# Substitutions in a minibinder against a bacterial aldo/keto reductase

The target was a bacterial aldo/keto reductase, possibly just one domain of the protein. The site comprised strands containing R4–L6, L16–G19, F50 and D52, a helical face from T35 to R46, and nearby loops, including the C-terminal stretch K172–R177.

Target sequence: MKYRTLGRSGLTVSALGMGAMNLSFGTGKAVDDNTGINVLHAAVDRGITFFDTAQAYGPYINEKLVGKALQPYRDKVVIATKFGFKLEDGVTTGLDSRPENIRAVAEASLKSLKTDYIDLFYQHRVDPCVPIEEVAGTLQDLIKEGKIRHYGLSEAGADTIRRAHAIHPVYKYGELRP

Starting binder, 73 residues: MRIVELNLKPSDFDPEKLKKKKDDEFEVDVELDGYKFKAIVFKVGGLYIILAADDVDDDDDDVIMVYPNRFLQ

Predicted structure:
């Protein structure tokens, strides 16, 4: 397994990461816990250290699965998760990147992942109702508190990334091809 | 450097080239969008769960995020 350093952070990850979404939804019903744990452990055993999840996956159940499986390996892996969807009664109903919701999602994700910190915390989609500077400012506060290590924007345009980066350095995510 | 997402599909590997590793666990070499890596295939009921694992070509500084997929095969 080859390894990369993400940006200027010194965050080292395997060159292959695992996106865990399809264990919980996207391509069918959620797998049982034993199957999901076995798949995640097989990834760890093969040298994968970079894992992606989100609160919206399932919802909630993907983060809980990842947390359960990876808790024994927490210090050996890098966990990315995401905020920014509005969830009502287990259903995605819109976008919500208000500072109070970003913080609430961070706290809920820490609990579901069974950890005191998130390595990468991404805005899943840009919320047009919230200036990106307020989002970046909230994420900077969570970094200062030690709850997240780095933040990113999953589907932001170049101007939005530039504005966010002026507040605090940002990671780009979600690009499939150049 | 960037993070590039790949979604593995059944069409991304040849079922006849699956190498049995354990009961219900197989390995296959995959080439997708110029990236070469090994995939682990779990057979669970009538489904295949495909996980990328192991080596990537060292010529890129990219991190490849691979999403496992589930299909009837």
């Amino acid at each position: 397994m080859k390894y990369r350093t993400l940006g200027r952070s010194g965050l080292t990850v395997s060159a292959l990461g695992m996106g865990a979404m399809n264990l919980s939804f996207g391509t069918g019903k959620a797998v049982d816990d034993n199957t999901g744990i076995n798949v995640l452990h097989a990834a760890v055993d093969r040298g994968i250290t970079f894992f992606d999840t989100a609160q919206a996956y399932g919802p909630y159940i993907n983060e809980k699965l990842v947390g359960k499986a990876l808790q024994p390996y927490r210090d050996k892996v890098v966990i990315a998760t995401k905020f920014g969807f509005k969830l009502e009664d287990g259903v995605t109903t819109g976008l919500d990147s208000r500072p109070e919701n970003i913080r609430a999602v961070a706290e809920a994700s820490l609990k579901s992942l069974k950890t005191d910190y998130i390595d990468l915390f991404y805005q899943h989609r840009v919320d047009p109702c919230v200036p990106i500077e307020e989002v970046a400012g909230t994420l900077q506060d969570l970094i200062k508190e030690g709850k997240i290590r780095h933040y990113g924007l999953s589907e932001a345009g170049a101007d939005t990334i530039r504005r966010a980066h002026a507040i605090h350095p940002v990671y780009k995510y979600g690009e499939l091809r150049p | 450097m960037r993070i590039v997402e790949l979604n593995l599909k059944p069409s991304d590997f040849d079922p006849e080239k699956l190498k049995k590793k354990k009961d219900d666990e197989f390995e296959v070499d995959v080439e997708l969008d110029g990236y070469k890596f090994k995939a682990i295939v779990f057979k669970v009921g009538g489904l295949y769960i495909i996980l990328a694992a192991d080596d990537v070509d060292d010529d890129d500084d990219d991190v490849i995020m691979v999403y496992p997929n589930r299909f009837l095969q």

All structures and binding outcomes here were predicted by computation, with no affinity measurements behind them. At each step, a script made substitutions in the incumbent, the best design so far, and they were carried forward only if the variant ranked higher.

## Step 1: M1Q and E25L

Binder M1 lay against target R4, T5 and L6, while binder E25 formed a salt bridge with target R46. Together, M1Q and E25L were predicted to be neutral for binding, and neither was kept. Q1 hydrogen-bonded to the backbone of target T5 and L6, and L25 only grazed target R46. Either the salt bridge mattered little or the new bonds offset its loss.

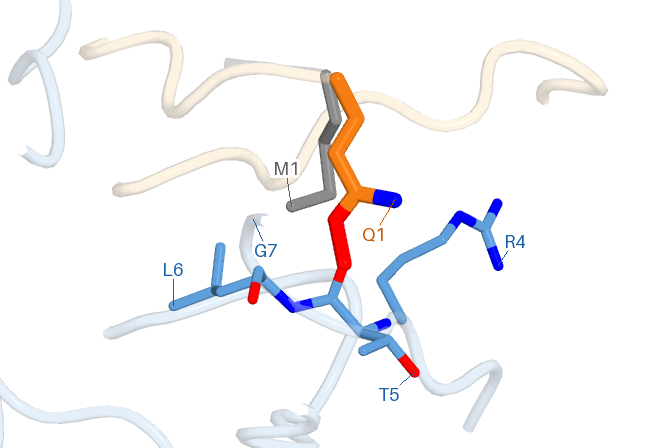
M1Q beside target R4, T5, L6 and G7, with the old side chain gray, the new one orange and target residues blue. Only one of the repeated predictions is pictured each time, with dashes for its possible hydrogen bonds; the text counts only contacts that most of the models share.

## Step 2: M1Q and V56L

M1Q was next paired with V56L, which lengthened a binder loop residue resting on target L16. The pair was classed as affinity-enhancing in the prediction and entered the incumbent. Q1 brushed target T5–G7 and K172, and L56 brushed target K2, A15 and L16. Such light contacts did not explain the gain, and neither substitution could be credited alone.

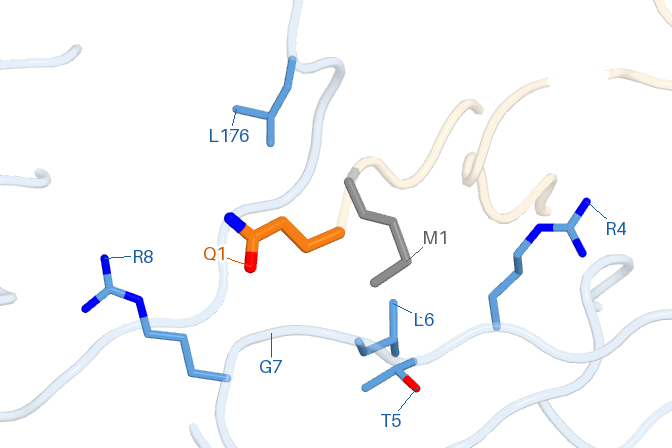
M1Q with target R4–R8 and L176.

## Step 3: R2I, L56E, M65N and N69A

Binder R2 had no stable partner, L56 and N69 made glancing contacts, and M65 packed against target G17–G19, F50 and D52. The four substitutions were expected to weaken binding greatly and were discarded. No reliable bound structure emerged. Placing polar asparagine on a largely nonpolar surface was a plausible cause, though the other changes could have contributed.

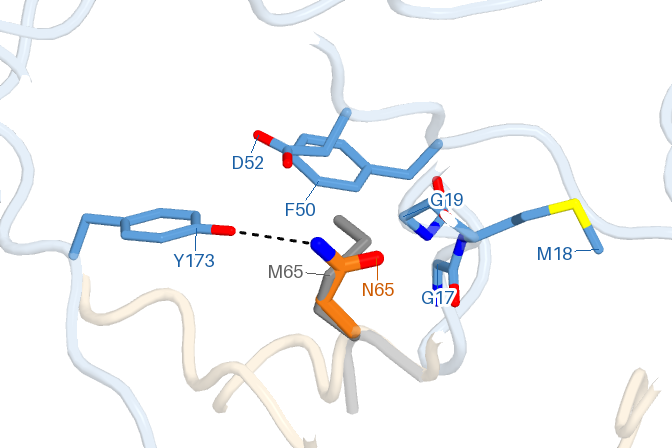
M65N with target G17–G19, F50, D52 and Y173.

## Step 4: I40L, P68A and R70V

Binder I40 rested on target R46. P68 touched target M18 and N22, while R70 hydrogen-bonded to target N22 and T27–K29. The modelled variant was a large regression from the incumbent.

The binder shifted: L40 lost contact, A68 and V70 both bonded to the backbone of target G19, and V63 left target R4 and F50. The loss probably reflected this rearrangement more than any one side chain.

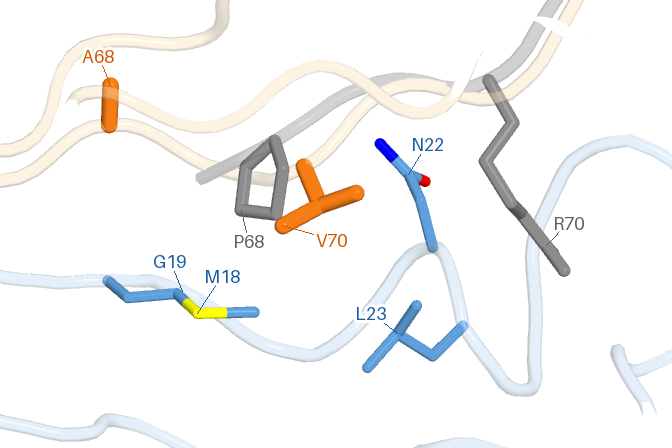
R70V and P68A near target M18, G19, N22 and L23, with the old binder laid onto the new pose.

## Step 5: E25R

E25R reversed the charge of a binder residue paired with target R46. The substitution was computed to be neutral for binding and was not retained. R25 found no lasting partner, suggesting that this salt bridge was dispensable, as exposed ion pairs often are.

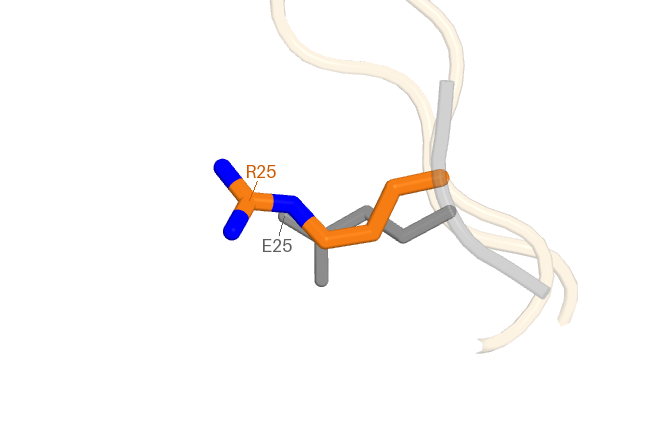
E25R, with the old binder laid onto the new pose and no target residue close enough to draw.

## Step 6: D58N

Binder D58, in a loop, skimmed target K2 and R4. D58N was predicted to be affinity-neutral, so the incumbent stood. The backbone of N58 bonded to target R4, and binder D59 gained a salt bridge with target K2. This acidic loop could apparently spare a charge.

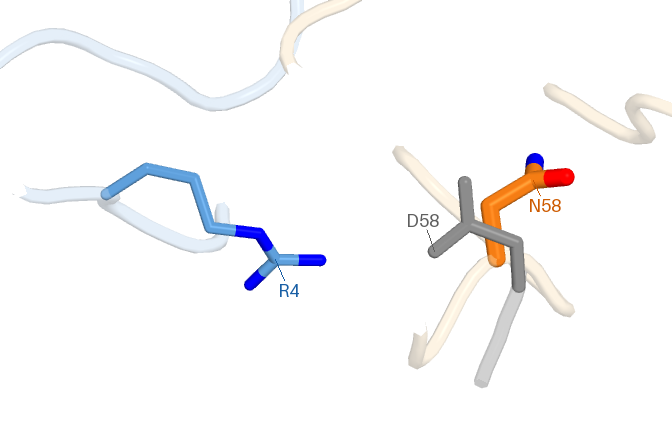
D58N beside target R4.

## Step 7: R70V

Binder R70 hydrogen-bonded to target N22 and T27–K29 and lay against G28 and V31. R70V alone was expected to leave binding about unchanged and was set aside. Valine kept the packing on target V31 and bonded through its backbone to target T27. Arginine's polar network apparently added little, perhaps because water competes for the same groups.

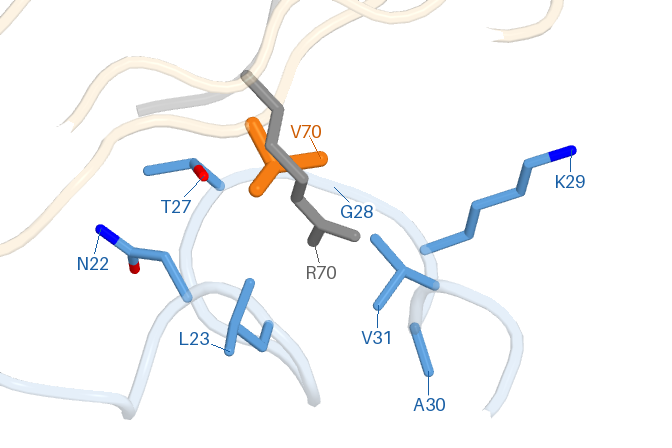
R70V with target N22, L23 and T27–V31.

## Step 8: I40L and A53G

Binder I40 and A53, on adjacent strands, both packed against target R46. In the calculation, I40L with A53G was a regression from the incumbent. L40 kept its contact, whereas G53 left target R46 and only grazed target L16. The missing methyl group was a likely cause, although this pair could not establish it.

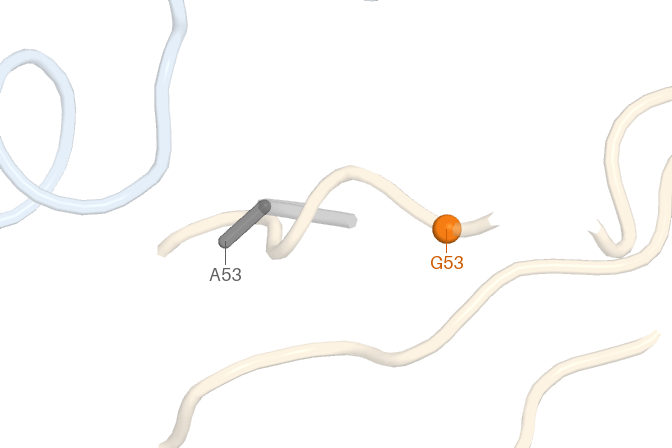
A53G, with the old binder laid onto the new pose and no target residue within drawing range.

## Step 9: E5W, K21I and D61G

In the incumbent, binder E5 and K21 had no persistent target contacts, and D61 just reached target R4. The three substitutions were predicted to be favorable for binding and were all carried forward.

W5 packed against target G19, D52 and Y173–L176, hydrogen-bonded to the backbone of Y173, and paired its own backbone with target E175 and R177. I21 brushed target R46, and G61 took over from binder D60 a backbone bond to target R4. Tryptophan, with its broad ring and hydrogen-bond donor, was the likeliest contributor, but it was not tested alone.

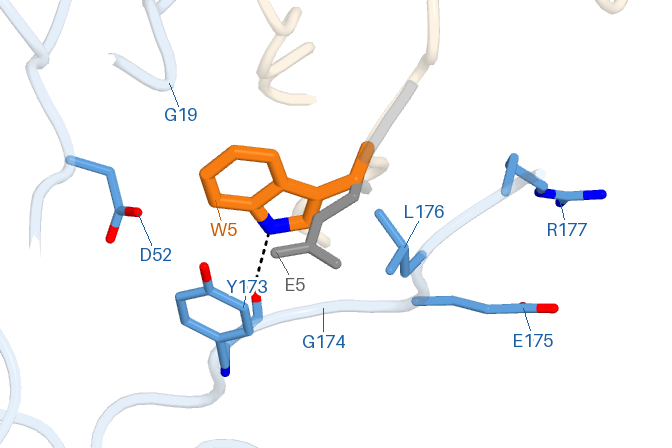
E5W with target G19, D52 and Y173–R177.

## Step 10: A53G

A53G by itself removed the binder methyl group resting on target R46. It was computed to be affinity-reducing and was dropped. G53 made only faint contact with target M1 and I48, and binder W5 lost contacts with target G19, Y173 and E175. Glycine probably both removed packing and loosened the strand, consistent with step 8.

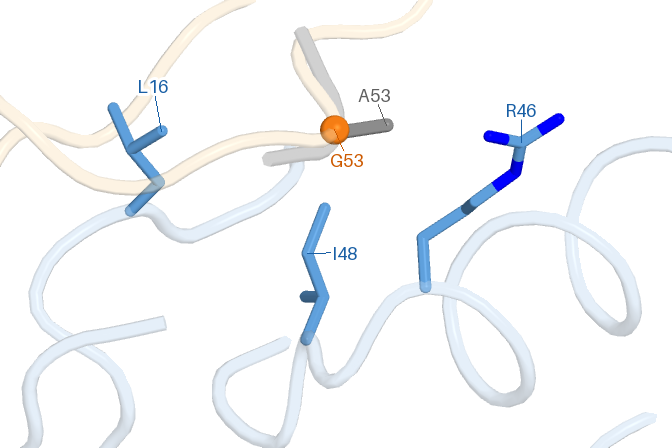
A53G with target L16, R46 and I48.

## Step 11: Q1D, L6D and I40W

Binder Q1, L6 and I40 lay against target R4, R177 and R46, respectively. These substitutions were expected to weaken binding severely and were rejected. D1 only grazed target T5, D6 lost its contact, and W40 packed on target A42 and R46. Binder W5 also lost its bond to target Y173. Neither aspartate paired with the nearby arginine, so lost packing may have mattered, as may the bulk of W40.

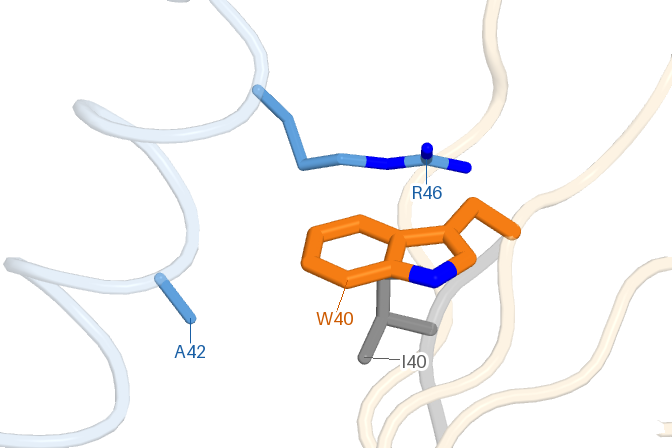
I40W beside target A42 and R46.

## Step 12: E27M, L56F and N69F

Binder E27 formed a salt bridge with target R46, and N69 hydrogen-bonded to target N22. L56 now packed on target A15 and L16, with a backbone bond to K2. The modelled variant fell behind the incumbent. M27 and F69 had no stable contacts, and F56 retained only the backbone bond. All three side chains had lost interactions, so the cost may have been shared.

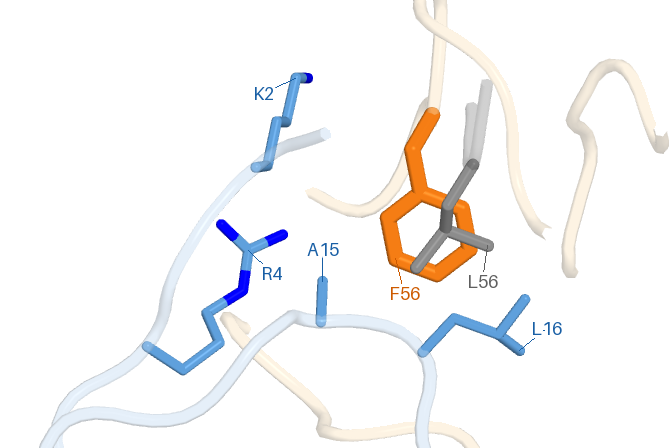
L56F with target K2, R4, A15 and L16.

## Step 13: I40L

I40L alone moved the branch point of a binder side chain resting on target R46. It was predicted to be favorable for binding and joined the incumbent. L40 reached target A42 as well as R46, although binder L51 left target A43. Since W40 had also reached A42, leucine's shape probably mattered more than that contact itself. The losses in steps 4 and 8 had evidently depended on the accompanying residues.

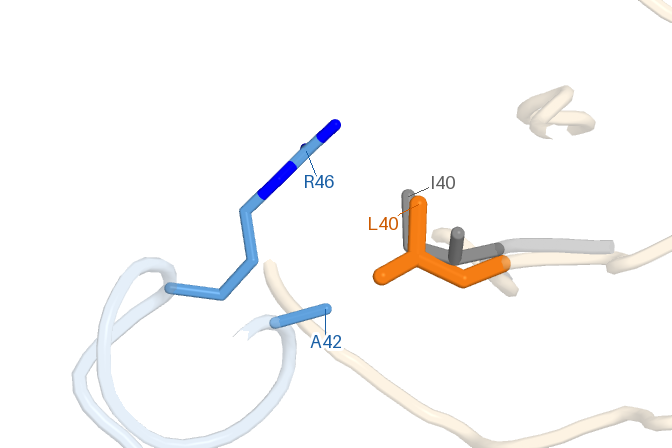
I40L beside target A42 and R46.

## Step 14: E27D and L56I

Binder E27 was paired with target R46, while L56 contacted target K2, A15 and L16. These conservative substitutions were classed as affinity-reducing in the prediction and were not kept. D27 preserved the salt bridge, but I56 touched only target L16. Isoleucine, branched close to the backbone like the original valine, may have fitted less well, though the shorter acid could not be excluded.

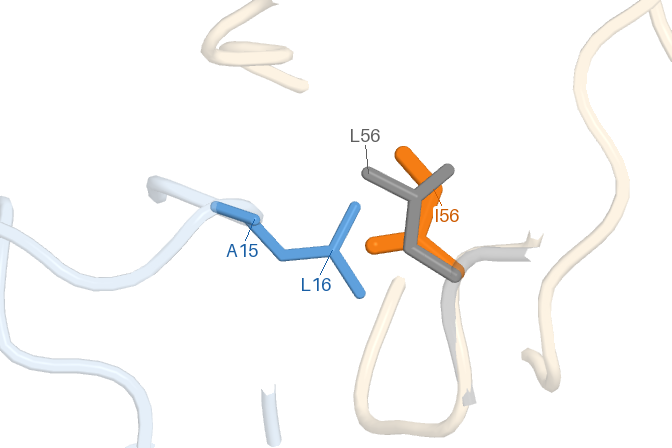
L56I beside target A15 and L16.

## Step 15: L47R, I64V, P68A and R70V

Binder L47 had no settled partner. I64 paired with the backbone of target A15 and G17 and packed on L16. P68 lay against target M18 and L23, and R70 engaged target G28, K29 and V31. The set was expected to strengthen binding and became the incumbent.

R47 bonded to the backbone of target K29, V64 preserved the earlier contacts, and V70 touched only lightly. A68 kept its packing and added a backbone bond to target G19, plausibly through the amide hydrogen that proline lacks. No single change was isolated. I40L, P68A and R70V, predicted to be so costly in step 4, now coexisted, which pointed to the importance of context.

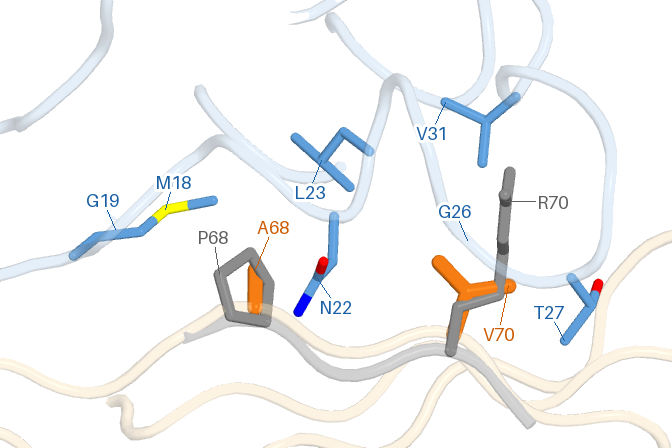
R70V and P68A with target M18, G19, N22, L23, G26, T27 and V31.

## Step 16: L40E, V44P, D58Y and Y67E

Binder L40 rested on target R46 and Y67 on target G19 and M21, while V44 skimmed target T35 and D58 skimmed target K2 and R4. The computed result was a large regression from the incumbent.

E40 gained a salt bridge with target R46, P44 packed on target T35, and Y58 bonded to the backbone of target A15 and L16. However, E67 lost target M21, and binder L56 left target A15 and L16. Lost nonpolar packing, or proline in a strand, may have outweighed the gains.

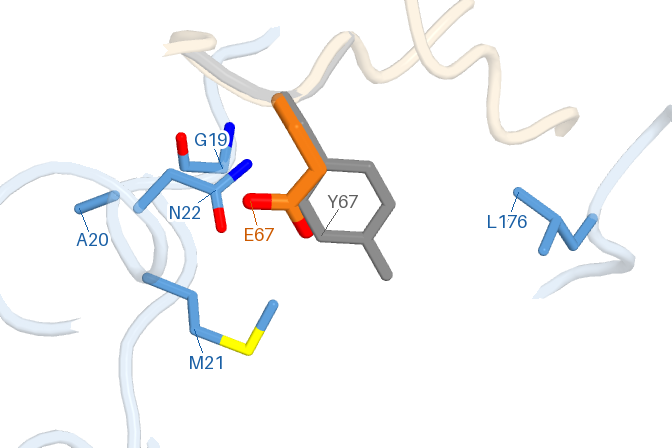
Y67E with target G19–N22 and L176.

## Step 17: L6Y, G61Y and M65P

Binder L6 packed on target R177, G61 bonded through its backbone to target R4, and M65 covered target G17, M18 and F50. The substitutions were predicted to be strongly unfavorable for binding and were discarded. Y6 kept its contact, Y61 only brushed target R4, and P65 retained just target F50. Proline probably disturbed the strand lying along the target's own. As in step 3, however, M65 was not replaced alone.

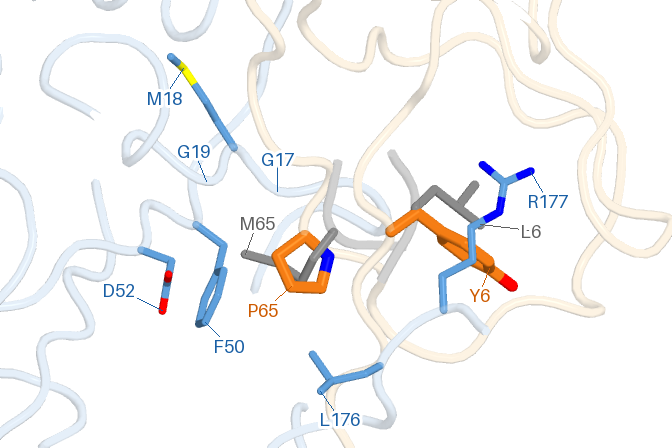
M65P and L6Y with target G17–G19, F50, D52, L176 and R177.

## Step 18: W5E, L40I and R47K

Binder W5 engaged target G19, D52 and Y173–R177, L40 rested on target R46, and R47 bonded to target K29. The variant was computed to be affinity-reducing, and the incumbent remained. E5 contacted only target Y173, I40 stayed on target R46, and K47 lost the hydrogen bond. The result fitted the proposed roles of tryptophan and leucine without separating them.

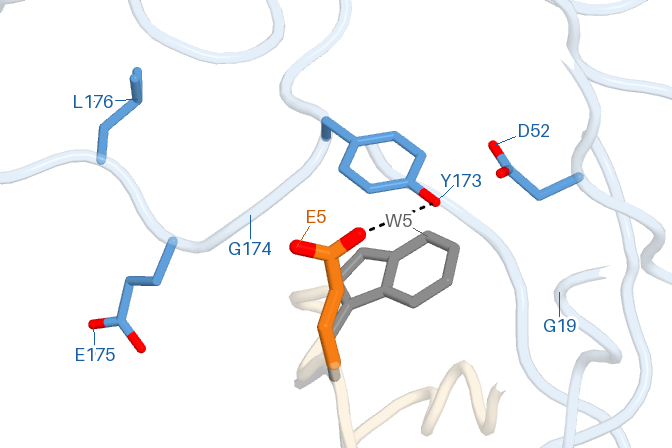
W5E with target G19, D52 and Y173–L176.

## The resulting design

The best design came from step 15 and carried M1Q, E5W, K21I, I40L, L47R, V56L, D61G, I64V, P68A and R70V. It was predicted to bind far better than the starting design, with a confidently modelled interface.

Final sequence: QRIVWLNLKPSDFDPEKLKKIKDDEFEVDVELDGYKFKALVFKVGGRYIILAADDLDDDDGDVVMVYANVFLQ

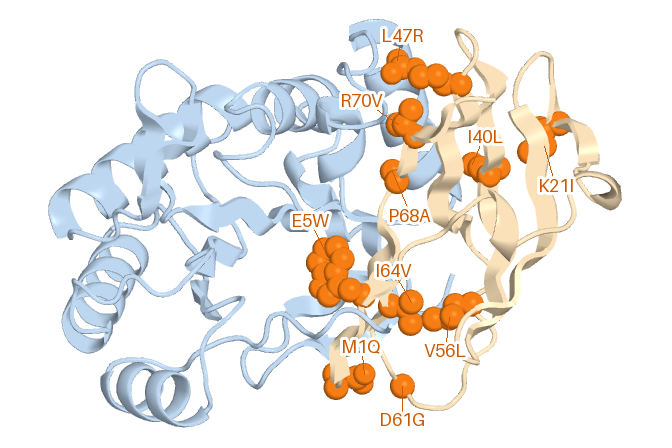
The final complex, with the target pale blue, the binder pale orange and side chains that differ from the start as orange spheres.

## What the predictions favored

The predictions favored a binder strand that paired through V64 and V66, extended by A68, with the backbone of target A15, G17 and G19. Nonpolar V63, M65 and Y67 covered the adjoining surface, including target F50 and M21. A large aromatic residue at binder position 5 suited target Y173–L176, and leucine at 56 suited target A15 and L16, although both inferences rested on combined substitutions.

Single substitutions gave the clearest evidence, near target R46: leucine was preferred to isoleucine at binder position 40, and alanine to glycine at 53. The acid at binder position 27 kept a salt bridge to target R46, whereas the original charges at 25, 58 and 70 appeared dispensable.

Besides glycine at 53, the changes to avoid were those seen in the poorest variants, though none was isolated: asparagine or proline at 65, proline at 44, tryptophan at 40, and acids in place of packing residues at 6, 40, 56 or 67.